A proline ends the chain of this target, a DUF2190 domain-containing protein from Sphingomonadales, and borders a binding site made largely of hydrophobic strand residues. A 70-residue minibinder is modelled against that site. All structures and outcomes described here are computed predictions about the interface, not measurements.

Target sequence: MQKKPILTLSVAAAEALTKNRFVSHDGSQTGAGEKAFGVAPYDVAAGEAAPLDVIGTTLLELGGTVTVGMGLKADASGRAVDHGGAGSLNARALQAGAIGDVVEAILIP

Starting binder sequence: SKEIIPSLLVRVYGLINYIVLLRKEDGNYYLIPQMKGEEPRVIKITEQQMREALRQLEEKEKEQEEEENQ

This is the structural model for those sequences.
Amino acid sequence: MQKKPILTLSVAAAEALTKNRFVSHDGSQTGAGEKAFGVAPYDVAAGEAAPLDVIGTTLLELGGTVTVGMGLKADASGRAVDHGGAGSLNARALQAGAIGDVVEAILIP
Amino acid sequence: SKEIIPSLLVRVYGLINYIVLLRKEDGNYYLIPQMKGEEPRVIKITEQQMREALRQLEEKEKEQEEEENQ
Repeated sequence: MQKKPILTLSVAAAEALTKNRFVSHDGSQTGAGEKAFGVAPYDVAAGEAAPLDVIGTTLLELGGTVTVGMGLKADASGRAVDHGGAGSLNARALQAGAIGDVVEAILIP
Repeated sequence: SKEIIPSLLVRVYGLINYIVLLRKEDGNYYLIPQMKGEEPRVIKITEQQMREALRQLEEKEKEQEEEENQ
């Protein structure tokens, strides 16, 4: 599985961050329907510097069924789910998958 | 600060059309992605994040210039 991040920017992790999930501007794991700043490429402990994929494509863990081209928002755990026209649009899927899969998506910061 | 246009990102996928602008105004730093079909966003970033962004984009520009000159 490949990704093409263009800009990776560091934040201080406000809490433990999980690999391939959305991270908010303040360094927290993005909550349901909230706007993400980027995506953590690996698990990061609270208080440590986290590099986030911000511009380009990244890998996202799915919290539900996703089709190619689908707009994505965060679920309560920061996983990517169908935007469904409500909440913050954080990414667009480049691959399809089911809950627990990791897919490439283009970031919409 | 310097305005940067990431044309490399556009060519890699052919379908991804967006420009990333970096602005400095009154001691504040901003990242402004302009994606086709999406509303522009102005994202305040830290000075450290600005330095990280400028370094990464300059490195990508140098790599592209070297490939084109060969």

At the start, the binder's strands cover target F37, I55, I106, I108 and P109, while its helix runs along target I6 to S10. Each mutant is made from, and compared with, the parent, meaning the best design so far.

Should I16Y be considered a gain-of-binding mutant? Yes, it is predicted to gain binding, and it becomes the parent. Isoleucine on the binder's second strand touches target I106. Tyrosine keeps that contact and also reaches target L94, so the larger ring probably covers this hydrophobic patch more fully.

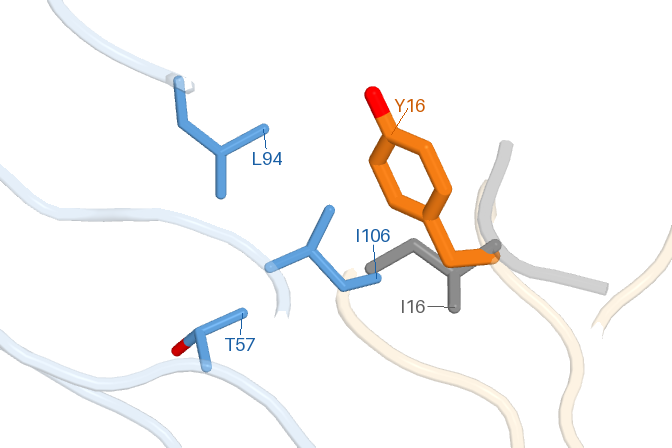
I16Y beside target T57, L94 and I106, with the old side chain gray, the new one orange and target residues blue. Only one of the repeated predictions is pictured each time, with dashes for its possible hydrogen bonds; the discussion ignores those that don't recur across predictions.

Does K44G bind more tightly or more loosely than the parent? More loosely, in the prediction, so it is dropped. Lysine on the binder's fourth strand hydrogen-bonds through its backbone to target H25, whereas glycine makes no lasting contact. Glycine's flexibility may unsettle the strand that positions this bond.

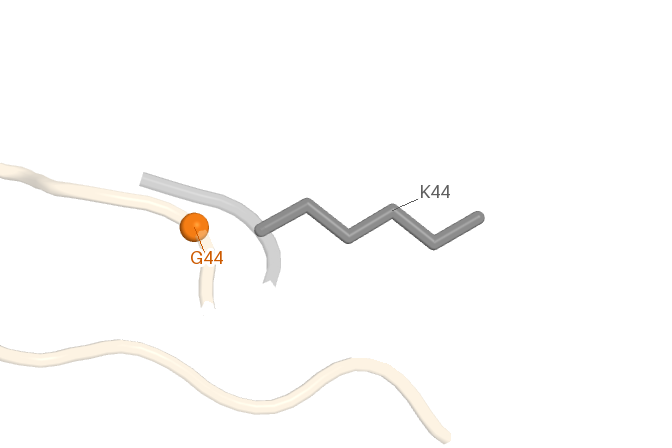
K44G, with no target residue near enough to draw.

True or false: would Y13R/E52M outperform the parent? False, they are predicted to tie, and the parent stays. In a binder loop, arginine trades tyrosine's packing and hydrogen bond to target E104 for a salt bridge with that residue. On the helix, methionine gives up glutamate's hydrogen bonds to target S10. The edits may offset each other, or each may matter little.

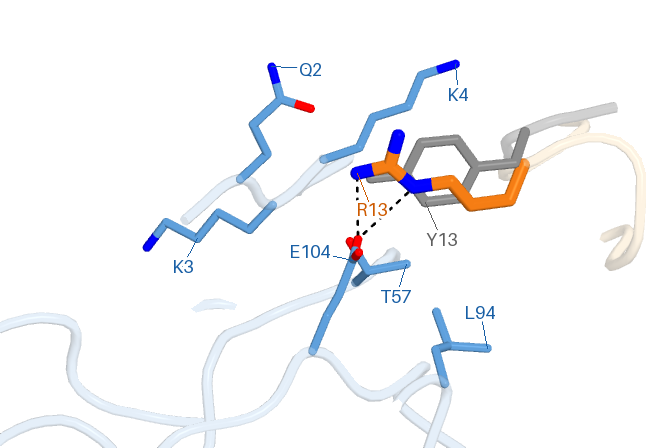
Y13R with target Q2, K3, K4, T57, L94 and E104.

If we swap in E38Q, does the binder hold on any differently? Not really; predicted binding is about the same, and the edit is left behind. Both side chains rest against target I108 from a binder loop, suggesting that this contact does not need the charge.

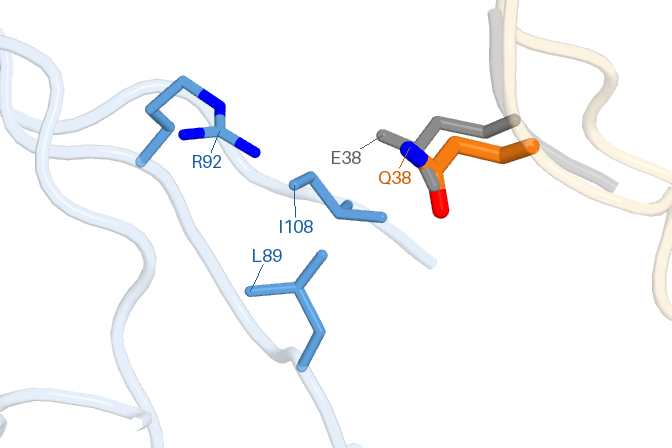
E38Q near target L89, R92 and I108.

Does M35S count as a gain in binding? No, it is predicted to lose binding and is discarded. Methionine on the binder's third strand lies against target I106 and I108. Serine holds neither, probably because it is too short and polar for these isoleucines.

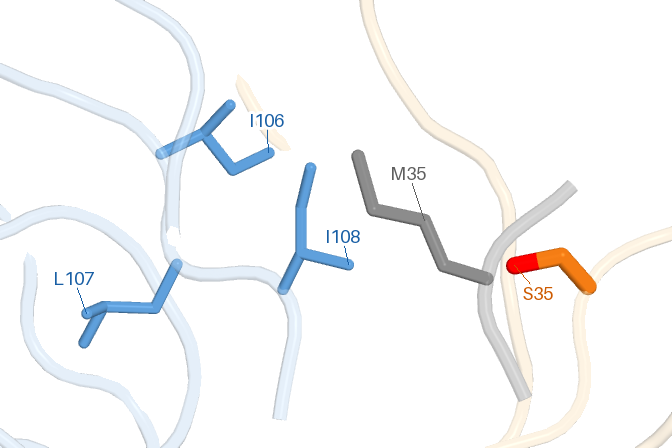
M35S beside target I106, L107 and I108.

Would Y16H/L31Y bind more tightly or more loosely? Far more loosely, by prediction, so the parent stands. Histidine loses the tyrosine's contacts with target L94 and I106. On the third strand, binder position 31 leaves target L7 for F37 and I55, while binder Y18 loses target I55 and G56. The interface appears to rearrange, but neither edit can be blamed alone.

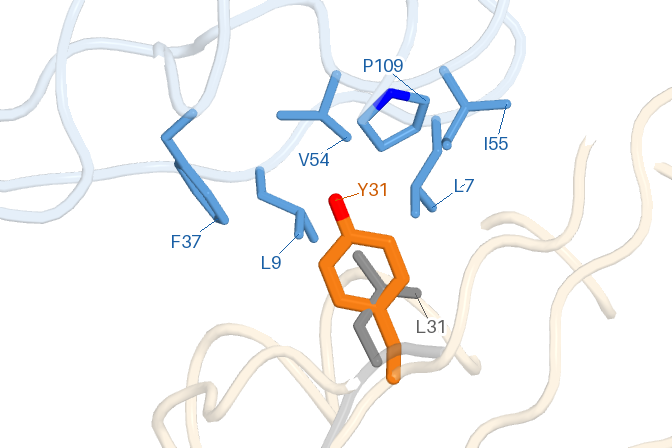
L31Y among target L7, L9, F37, V54, I55 and P109.

Is it true that P33M would outperform the parent? True, it is predicted to bind better, and it is carried forward. Methionine on the binder's third strand keeps proline's contacts with target I55 and P109 and adds V54. A long, flexible, nonpolar side chain seems to fill this hydrophobic spot better.

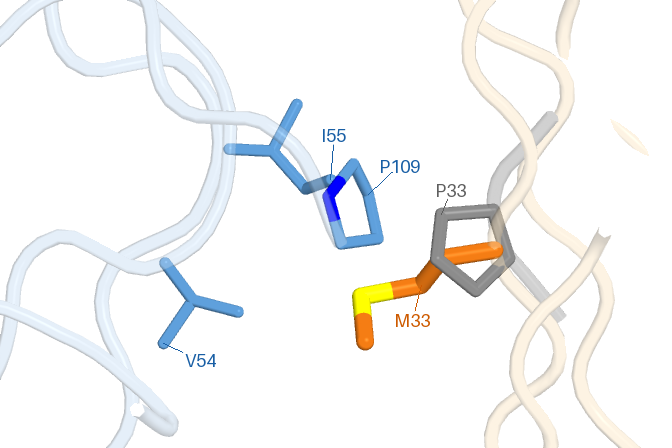
P33M against target V54, I55 and P109.

With E39Q/A53R swapped in, does the hold change? Yes, the predicted hold is far weaker, and both edits are dropped. In the parent, loop residue E39 only grazes target P109, and helix residue A53 grazes target L7 and L9. The mutant cannot be placed reliably on the target, so its contacts are unknown, though arginine may be too bulky beside those leucines.

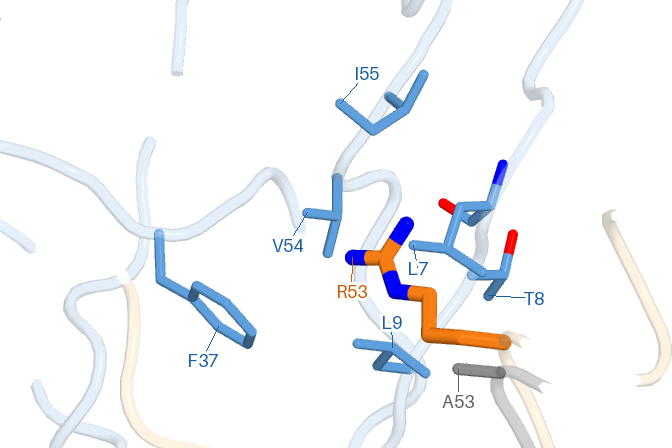
A53R laid onto the parent's pose, with target L7, T8, L9, F37, V54 and I55.

Is M33I a gain-of-binding edit? No, modelled binding falls, and methionine stays. Isoleucine still meets target I55 and P109 from the third strand but, like the original proline, misses V54. Reach appears to matter here as well as hydrophobicity.

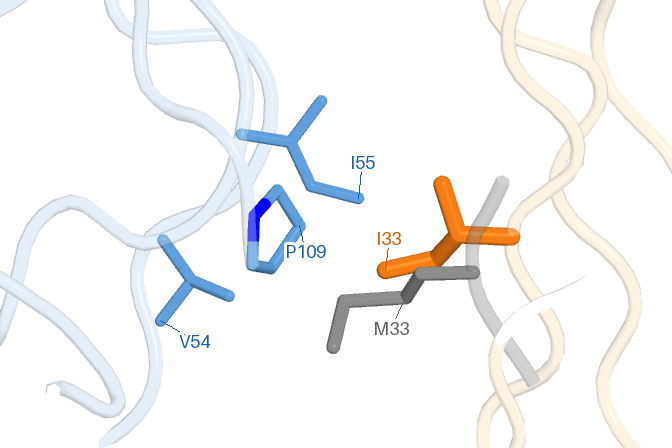
M33I beside target V54, I55 and P109.

Can you tell whether K44D tightens or loosens binding? It is predicted to loosen it, so lysine remains. Aspartate loses the backbone hydrogen bond to target H25 and only brushes that residue. Aspartate and glycine are both poor strand formers, which could explain why both fare worse here, although both also remove a positive charge.

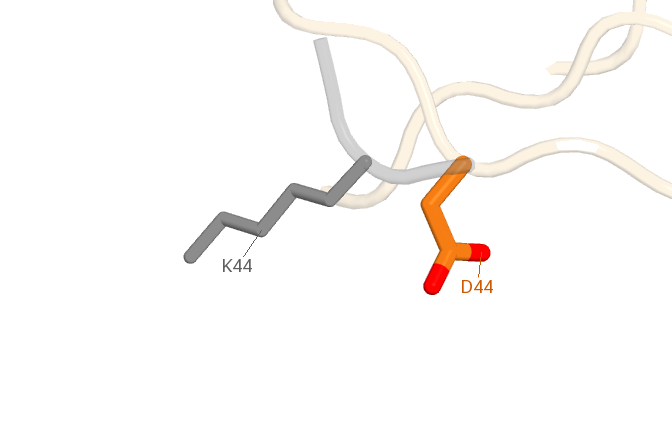
K44D, with no target residue within drawing range.

True or false: would L31W/Q49W beat the parent? False, it is expected to fall far short and is set aside. Binder L31 sits against target L7, and Q49 on the binder's helix hydrogen-bonds to the backbone of target S10. With the tryptophans, no trustworthy arrangement of the complex emerges. Crowding is plausible, but either edit could be responsible.

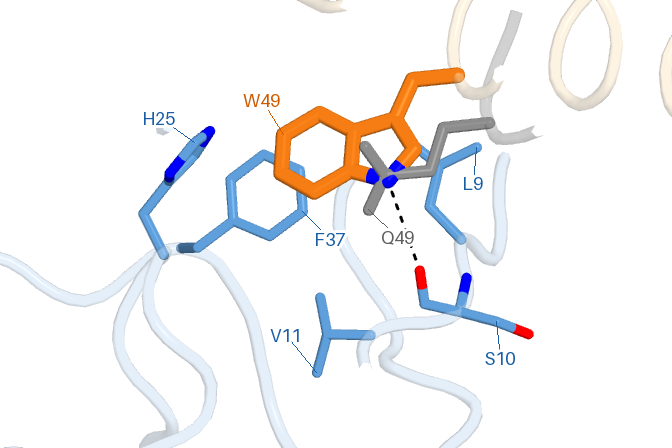
Q49W with target L9, S10, V11, H25 and F37.

If we introduce P6M/N17E, does the binder grip any differently? Yes, it is predicted to hold on far better, and it becomes the parent. These positions, on the binder's first and second strands, make no persistent target contact before or after, so contacts do not explain the gain. Removing a proline might steady the sheet, but the edits are never tested apart.

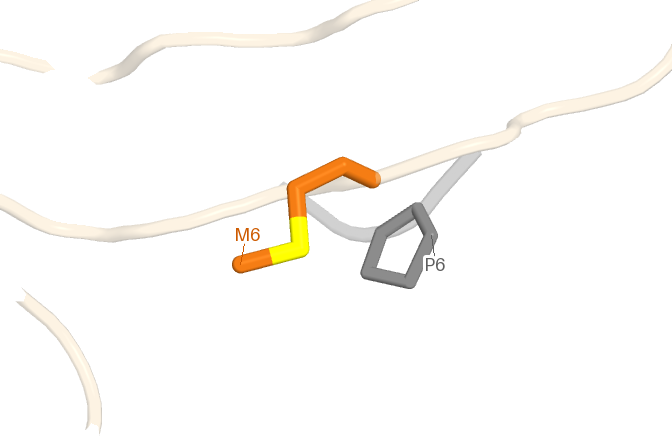
P6M, with no target residue close enough to show.

Should Y13F/M33K be counted as gaining binding? No, it loses binding in the prediction and is not kept. Phenylalanine preserves the loop's packing against target K4, T57 and E104 but lacks the hydroxyl that bonds to E104. Lysine loses target V54 and brings a charge beside target I55 and P109. Either change could account for the loss.

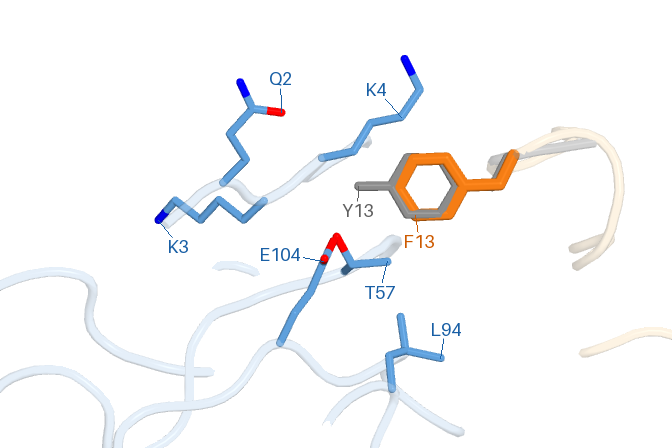
Y13F with target Q2, K3, K4, T57, L94 and E104.

Is E38I tighter or looser than the parent? Neither; it is predicted to bind about as well, and the parent is retained. Isoleucine only skims target I108, where glutamate makes fuller contact. Taken with E38Q, this suggests a tolerant loop position with little to gain from hydrophobicity.

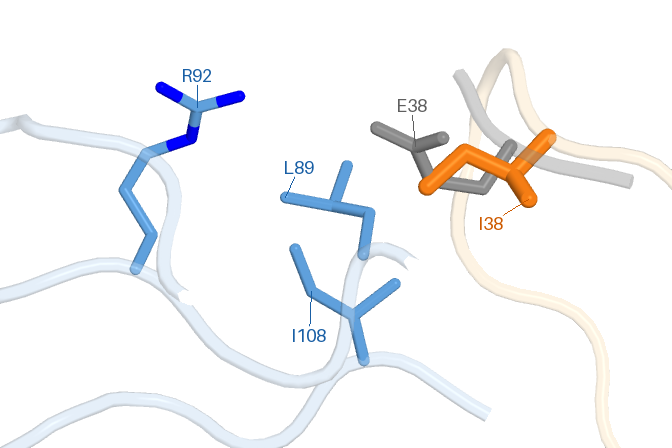
E38I near target L89, R92 and I108.

Is it true that A53R alone would outdo the parent? False, its computed binding is far worse, and it is dropped. Where alanine makes only light contact, arginine presses on target L9 and hydrogen-bonds to the S10 backbone. Yet binder L31 loses target L7, and binder Y16 loses target L94. The bulky helix residue probably shifts the binder, and it could by itself explain the E39Q/A53R result.

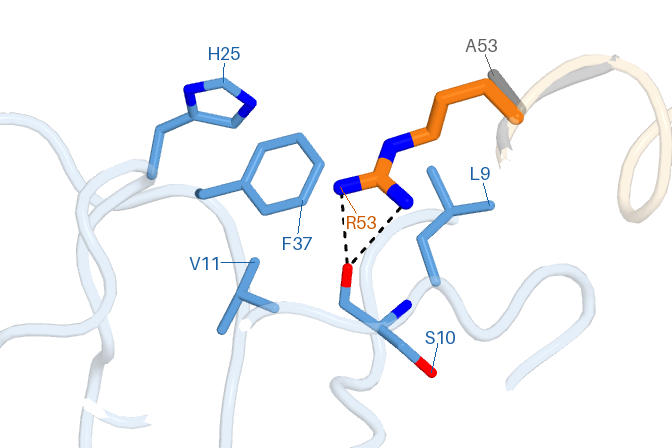
A53R, with the old binder laid onto the new pose, near target L9, S10, V11, H25 and F37.

Does swapping in K60A alter the hold? Not really; the prediction is much as before, and the parent is unchanged. Lysine on the binder's helix leans on target I6, which alanine scarcely reaches. That contact appears to contribute little.

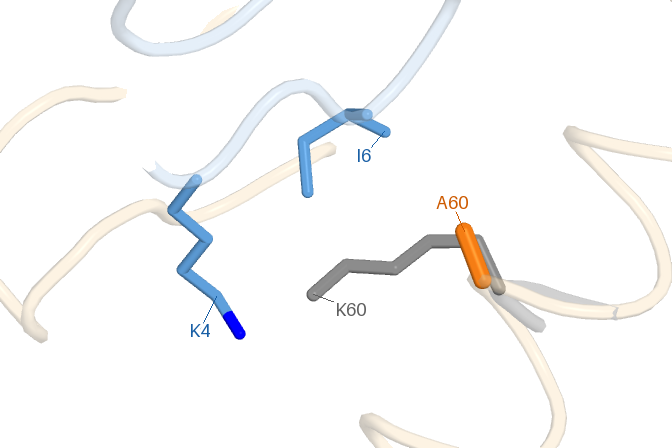
K60A beside target K4 and I6.

Does Y16F qualify as a gain of binding? No, a loss is predicted, so tyrosine stays. Both rings meet target L94 and I106, so the local contacts do not explain it. Elsewhere, binder V12, Y13 and Y18 lose target I106, T57 and G56 respectively, while other contacts form. The hydroxyl may help seat the surrounding residues.

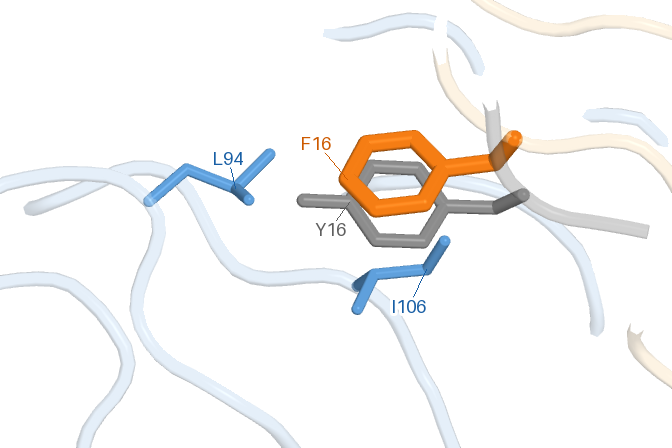
Y16F against target L94 and I106.

Would you expect Y18S/Q56M to bind more tightly or more loosely? Far more loosely, according to the prediction, and it is discarded. Binder Y18, on the second strand, covers target I55, G56, I106 and P109 and hydrogen-bonds to the backbones of target G56 and L107. Binder Q56, on the helix, lies along target L7 and T8 and bonds to the T8 backbone. The mutant has no dependable binding geometry. Serine lacks the ring and methionine the amide, but their effects cannot be separated.

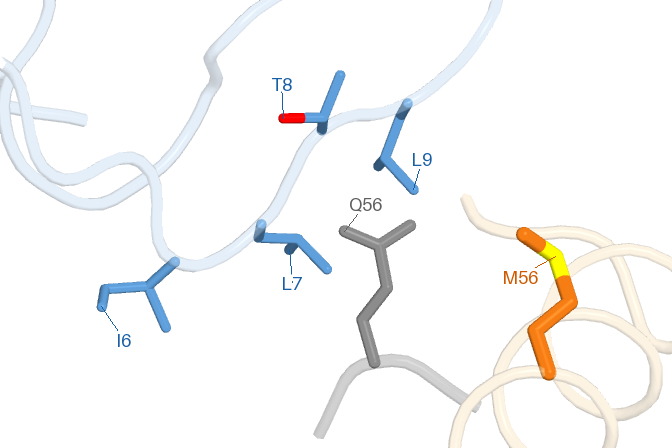
Q56M laid onto the parent's pose, with target I6, L7, T8 and L9.

True or false: would I43V outperform the parent? False, a tie is predicted, and isoleucine remains. Valine on the binder's fourth strand keeps the contacts with target H25 and F37, so isoleucine's extra carbon seems dispensable.

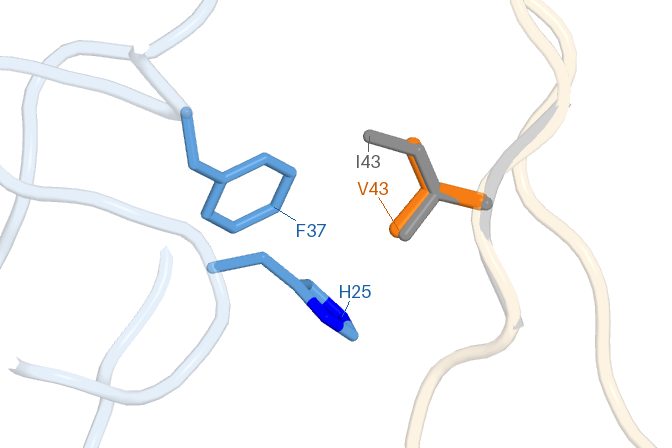
I43V beside target H25 and F37.

The best design overall carries P6M/I16Y/N17E/P33M. It is predicted to bind far better than the starting binder, and its interface is modelled with confidence.

Final binder sequence: SKEIIMSLLVRVYGLYEYIVLLRKEDGNYYLIMQMKGEEPRVIKITEQQMREALRQLEEKEKEQEEEENQ

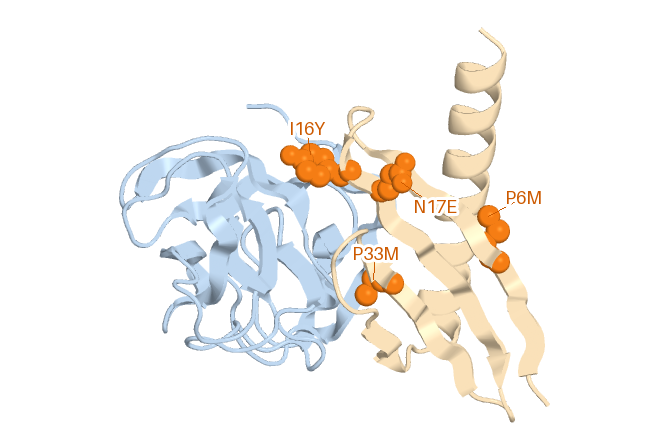
The whole final complex, with the target pale blue, the binder pale orange and the side chains that differ from the start as orange spheres.

Against this target, the predictions favor a sheet that covers the hydrophobic strands, edged by hydrogen bonds. They prefer tyrosine at binder position 16, over target L94 and I106, and methionine at binder positions 33 and 35, long enough to reach target V54 and the I106 and I108 patch respectively. Binder K44 preserves a backbone bond to target H25, and the binder's M6 and E17 help as a pair without steady target contact. Binder Y18, L31, Q49 and Q56 also look worth keeping, though that evidence comes only from paired edits. Binder positions 38, 43 and 60 tolerate the changes tried.

The predictions disfavor arginine in place of the binder's small A53, glycine or aspartate at position 44, phenylalanine at 16, shorter side chains at 33 or 35, and tryptophans at 31 and 49 together.